# Reshaping a nanobody against a YgjP-like metallopeptidase domain

The target is a bacterial YgjP-like metallopeptidase domain-containing protein.

Target sequence: MSNKEFKDRVLSWAKIINVNPKEIQIRKMKRKWASCSSNGRLSFNEELLCQSLEFIDYVIVHELLHLRYPTHNKMFKLMLDIYLKEAEKIK

Starting nanobody, numbered sequentially rather than by an antibody scheme: DVQLVESGGGVVQPGGSLRLSCVASGYNVSNGPMGWYRQAPGKEREKVAHIFTPDKTSYADSAKGRFTISRDESKNTVYLQMNSLRPEDTAAYYCRAYDSDTRESYWGQGTLVTVSS

Structure prediction before any mutation:
């Protein structure tokens, strides 16, 4: 998956979830697959682009949900489940 | 501290079955994706199976139809059921956790699977 295709996929998910990331970056990261800054910058490990589509979508939706739910409470987990099932429909 | 301990490996004949277990401590196995990887002698470590929240799964082509990943939150354990084993499945098998809170990965120490007649 190219950087452009990946960023487009992040923006498509952002529209579905109804959140607005301030910035989307693809970078080399040593220990993490992704991070979300306090100002709404999402950073993704460039190695993620070589992973399965299922794992890519998991990481994307997970980071976008942090823009609305800062902790992994029951609501975060419920919404993650709902959107990952939606990903199966979009295939 | 997060610790993943694999077990259930061994020597088995072609066509046989094994169930691998990965018991976690210091980490809830439902708190992110879990996976099984393997490394055969002289090869790079490769994905075998992933399980995601809410238990969505993904398999390497070599594992489809023969292997099943599953998760039991009450035992804090992830399983890999391996059926119809072949000599090319011989490898060290490793459990991996992706921690959704920290976004870091953790690995187990591995369990050996040998498939030979």
């Amino acid at each position: 998956m190219s950087n452009k295709e990946f960023k487009d996929r992040v923006l498509s998910w952002a529209k579905i979830i109804n959140v607005n990331p301030k910035e989307i970056q693809i970078r080399k990261m040593k220990r993490k697959w992704a991070s979300c800054s306090s100002n709404g910058r999402l950073s993704f490990n460039e190695e993620l682009l070589c992973q399965s589509l299922e794992f890519i979508d998991y990481v994307i939706v997970h980071e976008l949900l942090h823009l609305r739910y800062p902790t992994h409470n029951k609501m975060f987990k419920l919404m993650l489940d709902i959107y990952l099932k939606e990903a199966e429909k979009i295939k | 501290d997060v610790q993943l301990v694999e077990s259930g490996g061994g020597v088995v004949q072609p066509g046989g079955s094994l169930r691998l277990s990965c018991v976690a401590s210091g980490y809830n196995v439902s708190n992110g994706p879990m996976g099984w990887y393997r490394q055969a002698p002289g090869k790079e470590r490769e994905k075998v199976a992933h399980i995601f929240t809410p238990d969505k799964t993904s398999y390497a082509d070599s594992a489809k139809g023969r292997f099943t990943i599953s998760r039991d939150e009450s035992k804090n354990t992830v399983y890999l059921q391996m059926n119809s084993l072949r000599p090319e499945d011989t490898a060290a098998y490793y459990c991996r956790a992706y921690d959704s809170d920290t976004r870091e990965s953790y690995w187990g120490q591995g369990t050996l699977v040998t498939v030979s007649s």

All structures and binding outcomes here are computed predictions, not experimental measurements.

## Design 1: Phe52Trp

If you make Phe52Trp in CDR2 of the starting nanobody, predicted binding rises sharply. Like phenylalanine, tryptophan lies against the target's Glu54, Phe55 and Tyr58, and its broader ring probably covers that aromatic patch more fully. Nearby, the binder's framework Lys47 gains a salt bridge to Glu54, and its Thr53 gains a hydrogen bond to the target's Asp81. The binder's Pro54 and Lys56 give up some packing. This design becomes the incumbent, the best so far and the base for the next swap.

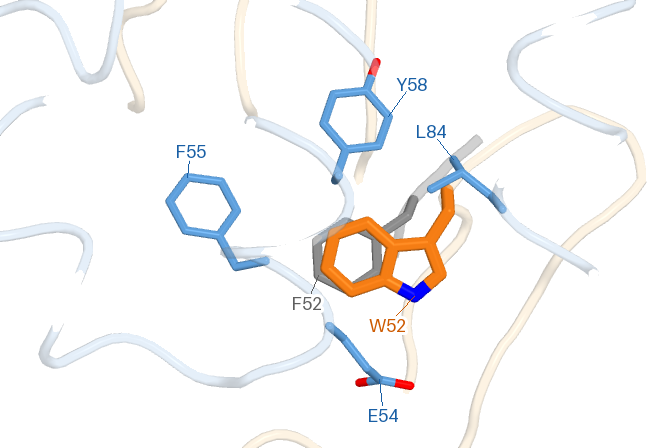
Phe52Trp beside target Glu54, Phe55, Tyr58 and Leu84, with the old side chain in gray, the new one in orange and target residues in blue. Throughout, dashed lines are the polar contacts of just the one model drawn; only those that persist from model to model count as bonds in the text.

## Design 2: Thr102Trp

Computationally, the binder carrying Thr102Trp in CDR3 binds much less favorably than the incumbent. Threonine only grazes the target's Lys32, and with tryptophan there the binder cannot be placed reliably. Its neighbors on both sides engage the target, so a bulky ring may disturb the turn that positions them. The swap is dropped.

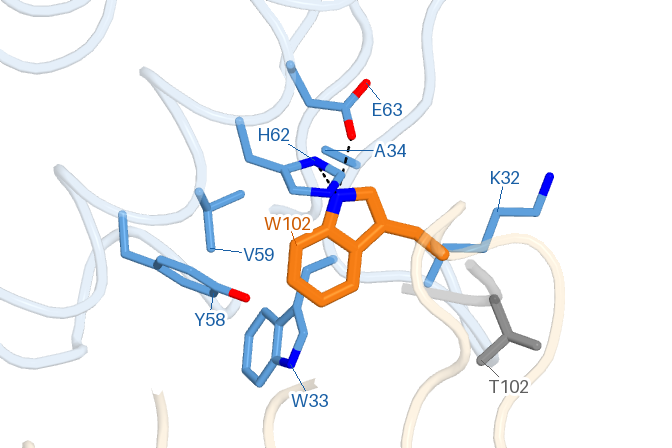
Thr102Trp with target Lys32, Trp33, Tyr58, His62 and Glu63.

## Design 3: Tyr98Arg

With Tyr98Arg in CDR3, predicted affinity falls steeply. The tyrosine nestles among the target's Trp33, Phe55 and Tyr58, whereas the arginine variant has no dependable docked arrangement. Arginine can stack on aromatic rings, but a flexible, charged chain is presumably a poor substitute in this cluster. Tyr98 stays.

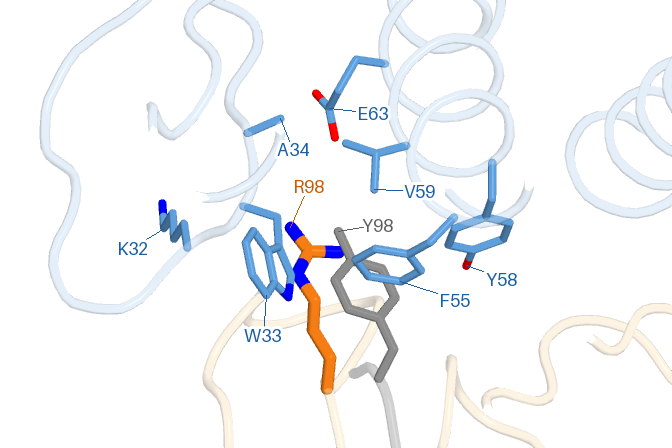
Tyr98Arg with target Trp33, Phe55, Tyr58 and Val59.

## Design 4: Lys56Arg

Lys56Arg in CDR2 leaves the modelled hold on the target looser than the incumbent's. Lysine rests on the target's Leu84 and pairs with Glu88. Arginine keeps that salt bridge and adds another to Glu54, but leaves Leu84, while the binder's Thr53 loses its hold on the target's Asp81. Those losses seem to outweigh the extra charge pairing, and the swap is discarded.

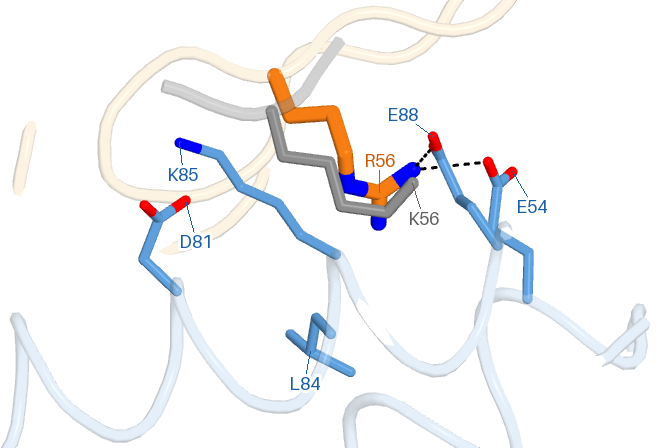
Lys56Arg with target Glu54, Asp81, Leu84 and Glu88.

## Design 5: Glu104Ser

Against the incumbent, Glu104Ser in CDR3 is predicted to give a much poorer binder. Glutamate lies along the target's Arg31 and Lys32, a natural setting for an acid. Serine trades that packing for a hydrogen bond to the Arg31 backbone, which probably cannot replace the lost reach and negative charge. The incumbent stands.

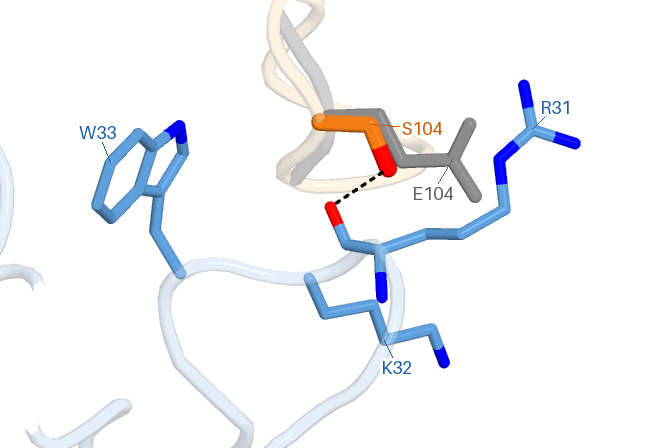
Glu104Ser with target Arg31, Lys32 and Trp33.

## Design 6: Tyr98Asn

Make Tyr98Asn, and predicted binding drops heavily. The tyrosine's contacts with the target's Trp33, Phe55 and Tyr58 give way to a complex too uncertain to interpret. A short, polar amide would be expected to leave much of the space between those rings empty. It is not kept.

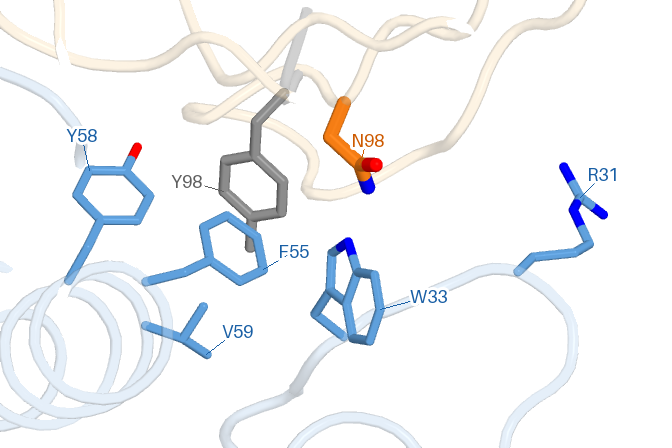
Tyr98Asn with target Trp33, Phe55, Tyr58 and Val59.

## Design 7: Arg96Ser

The binder carrying Arg96Ser, at the base of CDR3, is computed to bind comparably to the incumbent. Arginine only brushes the target's Trp33, Gln51 and Phe55, and serine makes no consistent contact. This position appears peripheral, with little to lose from a shorter, neutral side chain. With no gain either, Arg96 stays.

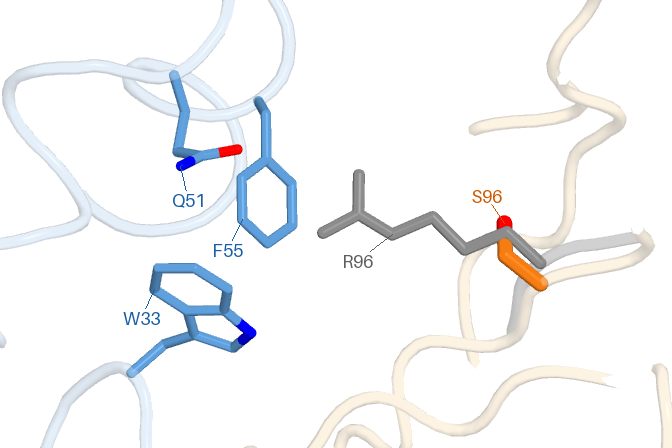
Arg96Ser with target Trp33, Gln51 and Phe55.

## Design 8: Tyr98Trp

For Tyr98Trp, predicted affinity is much reduced. Tryptophan still meets the target's Trp33 and Tyr58, but exchanges Phe55 for Val59, and the binder shifts on the target. Its Pro33 and His50 now reach Phe55, and its Arg96 pairs with the target's Glu47. Meanwhile, binder Lys47 parts from target Glu54, and binder Thr53 from target Asp81. The larger ring seems to fit only by displacing the rest of the interface, and the incumbent is retained.

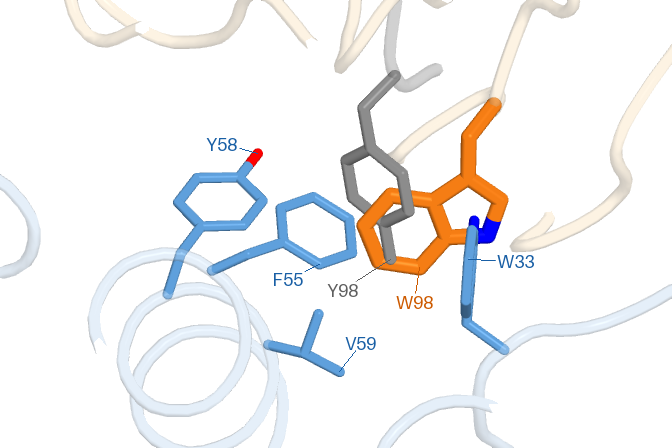
Tyr98Trp with target Trp33, Phe55, Tyr58 and Val59.

## Design 9: Tyr98Phe

Tyr98Phe leaves the predicted grip on the target far looser. Only a hydroxyl is removed, yet the seating against the target's Trp33, Phe55 and Tyr58 is no longer modelled with any certainty. This suggests that the hydroxyl matters as well as the ring, although the tyrosine shows no hydrogen bond to the target, so the contacts do not explain the loss. Tyrosine remains.

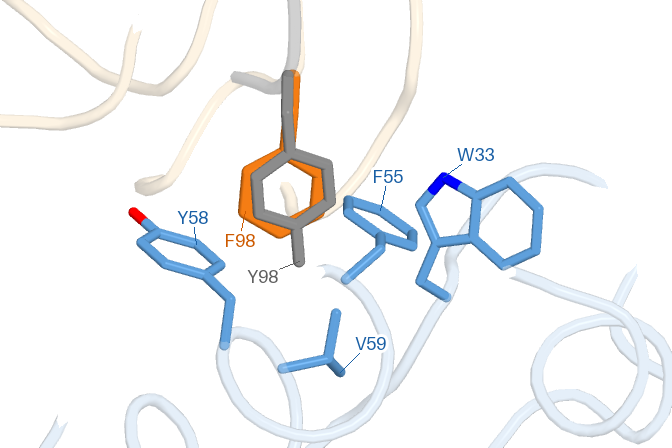
Tyr98Phe with target Trp33, Phe55, Tyr58 and Val59.

## Design 10: Asp55Ala

Compared with the incumbent, Asp55Ala in CDR2 is expected to make a far weaker binder. The aspartate sits near the target's Asp81, so removing its charge ought to ease a repulsion, yet the alanine variant finds no convincing placement. The contacts do not account for this. Perhaps the loop needs a polar side chain here to hold its shape or meet the target. The swap is set aside.

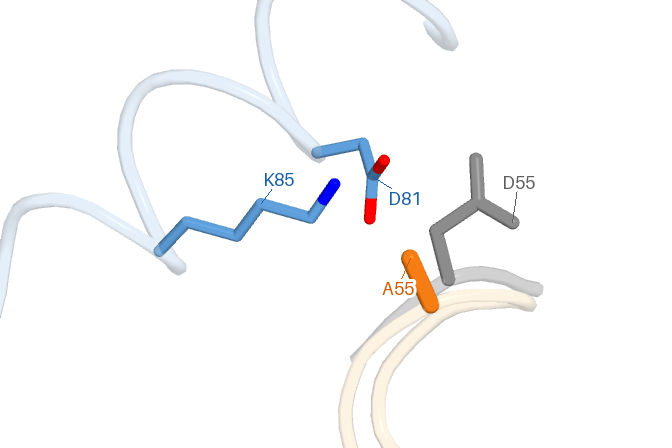
Asp55Ala with target Asp81 and Lys85.

## Design 11: Glu104Thr

If you make Glu104Thr, predicted binding goes down. Threonine preserves the packing against the target's Arg31 and Lys32, which may be why it costs less than serine did. Both replacements are shorter and neutral, so the likeliest reading is that this basic patch prefers a long, acidic partner. Glu104 is kept.

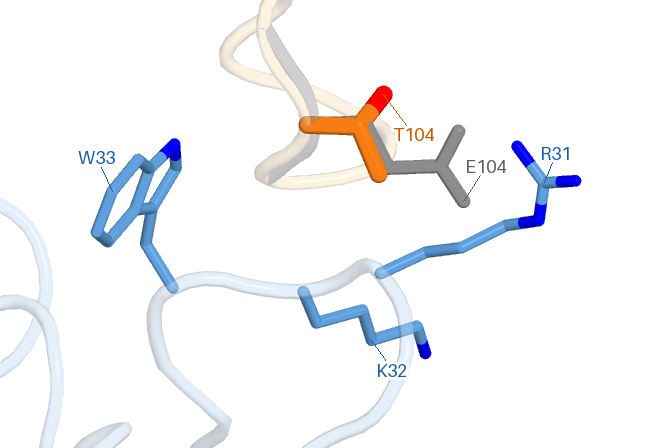
Glu104Thr with target Arg31, Lys32 and Trp33.

## Design 12: Tyr98Gln

In the calculations, the binder carrying Tyr98Gln binds far less well than the incumbent. Glutamine reaches further than asparagine but offers no aromatic face to the target's Trp33, Phe55 and Tyr58, and no trustworthy binding arrangement emerges. Taken together, the swaps here suggest a site that wants tyrosine's particular size, ring and polar tip. The incumbent is unchanged.

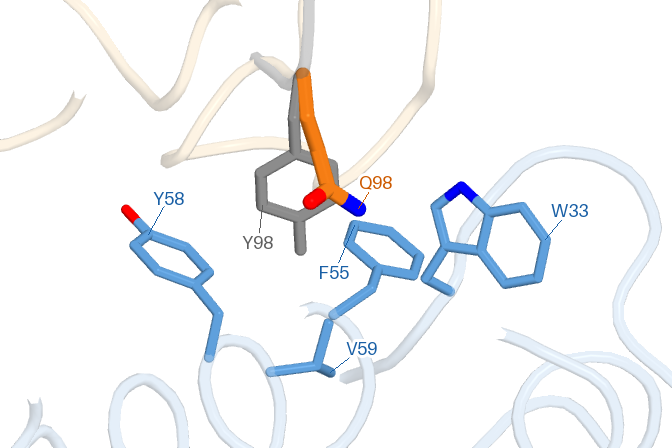
Tyr98Gln, overlaid on the earlier design's pose, with target Trp33, Phe55, Tyr58 and Val59.

## Design 13: Ser105Tyr

With Ser105Tyr in CDR3, computed affinity suffers badly. Serine hydrogen-bonds to the target's Trp33. Tyrosine instead spreads over Arg31, Lys32 and Trp33 and makes a backbone-to-backbone hydrogen bond with Arg31. The binder's Arg96 and Ser100 also gain contacts, but over in CDR2 its Thr53 lets go of the target's Asp81. Extra bulk at one end of the interface may be prying the other end away. The swap is not adopted.

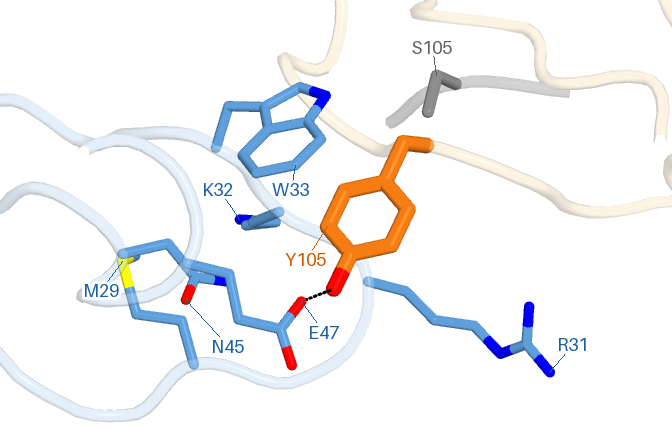
Ser105Tyr with target Arg31, Lys32 and Trp33.

## Design 14: Asp55Thr

Asp55Thr tightens the predicted hold on the target relative to the incumbent. Where aspartate set one negative charge beside another, threonine sits against the target's Asp81 and hydrogen-bonds to it. Alanine also removed the charge and fared badly, so the benefit probably comes from pairing neutrality with a hydroxyl that the target's acid can use. Phe52Trp+Asp55Thr is the new incumbent.

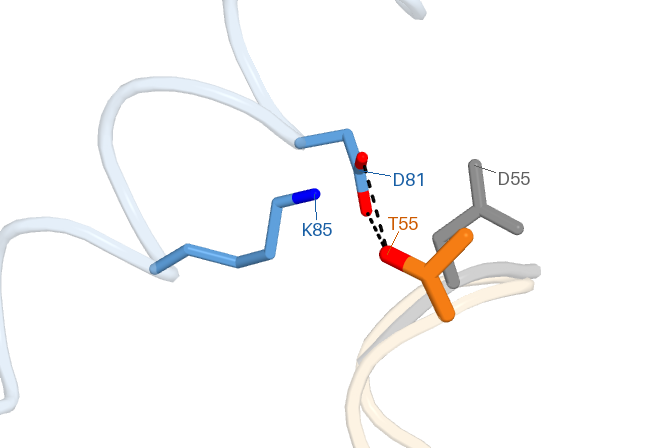
Asp55Thr with target Asp81 and Lys85.

## Design 15: Arg103Phe

Against this incumbent, Arg103Phe in CDR3 is predicted to yield a much weaker binder. Arginine forms a salt bridge with the target's Glu63 while its backbone pairs with that of Trp33. Phenylalanine loses both interactions and settles against Trp33, Tyr58 and His62. The binder's Tyr98 comes away from those same Trp33 and Tyr58 rings, and its Ser100 loses a hydrogen bond to Tyr58. Despite gains elsewhere, the new ring appears to remove an anchor and crowd its own loop. Arg103 stays.

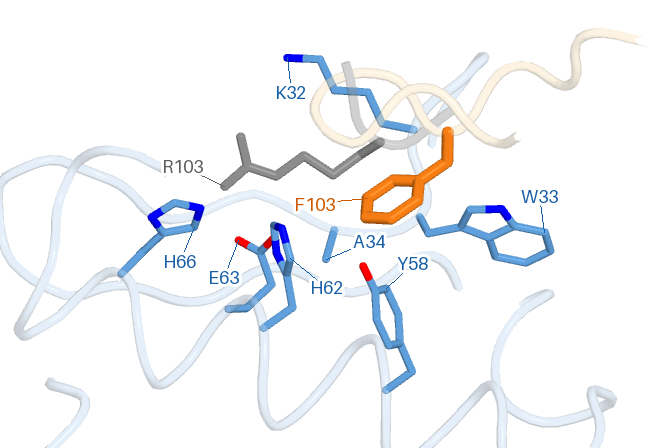
Arg103Phe with target Trp33, Tyr58, His62 and Glu63.

## Design 16: Lys56Tyr

Make Lys56Tyr, and predicted binding goes up. Tyrosine keeps lysine's contact with the target's Leu84, extends across Lys85 and Glu88, and replaces the salt bridge to Glu88 with a hydrogen bond. The binder's Thr55 gives up its packing against the target's Asp81 but remains hydrogen-bonded to it. Since arginine added a salt bridge and still lost ground, covering this helix face seems to matter more than positive charge. Phe52Trp+Asp55Thr+Lys56Tyr becomes the incumbent.

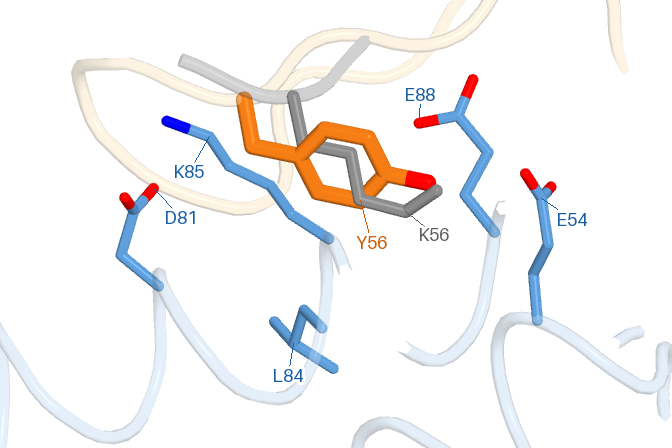
Lys56Tyr with target Leu84, Lys85 and Glu88.

## Design 17: Thr53Glu

The binder carrying Thr53Glu in CDR2 is computed to bind far less favorably than the incumbent. Threonine tucks against the target's Asp81 and hydrogen-bonds to it, whereas glutamate only skims Lys77 and Asp81. The binder's Thr55 also loses its hydrogen bonds to the target's Asp81 and Lys85, and Trp52 slips off the target's Phe55. A longer, acidic side chain facing Asp81 probably pushes the loop out of position. The swap is dropped.

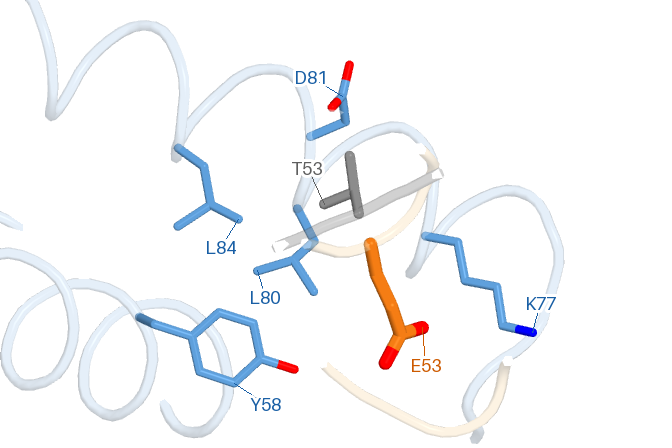
Thr53Glu with target Lys77, Leu80, Asp81 and Leu84.

## What the predictions favor

The best design overall is Phe52Trp+Asp55Thr+Lys56Tyr, with all its changes in CDR2. It has a confidently modelled interface and is predicted to bind far better than the starting nanobody.

Final sequence: DVQLVESGGGVVQPGGSLRLSCVASGYNVSNGPMGWYRQAPGKEREKVAHIWTPTYTSYADSAKGRFTISRDESKNTVYLQMNSLRPEDTAAYYCRAYDSDTRESYWGQGTLVTVSS

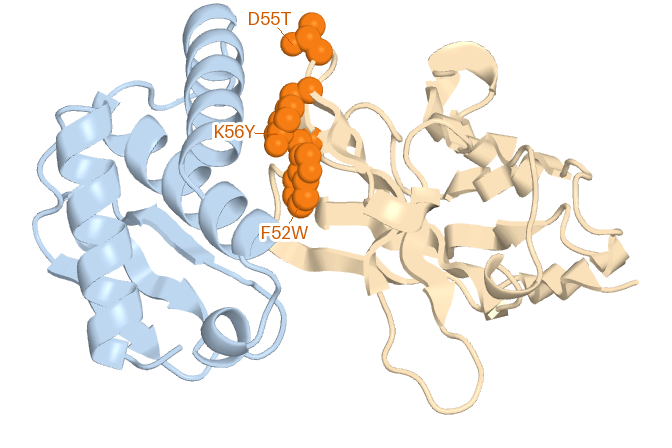
The final complex, with the target in pale blue, the binder in pale orange and the side chains that differ from the start as orange spheres.

At the target's aromatic patch, the predictions favor closely fitted rings: tryptophan at binder position 52 against Phe55 and Tyr58, and specifically tyrosine at 98 among Trp33, Phe55 and Tyr58. Even phenylalanine or tryptophan at 98 is costly.

Along the target helix bearing Asp81, Leu84, Lys85 and Glu88, they favor neutral hydrogen-bonding side chains. Threonines at binder positions 53 and 55 engage Asp81, and tyrosine at 56 covers the helix beyond it. Acids facing Asp81, alanine at 55 and arginine at 56 all fare worse.

In CDR3, they favor complementary charges, with the binder's Arg103 paired to the target's Glu63 and its Glu104 to the target's Arg31. The binder's Ser100, Asp101 and Ser105 supply hydrogen bonds to the target's Tyr58, His72 and Trp33, respectively, though of these only Ser105 was varied. Position 96 tolerates serine, but large rings at 102, 103 or 105 are best avoided: even where they add contacts, predicted binding falls as established ones are lost.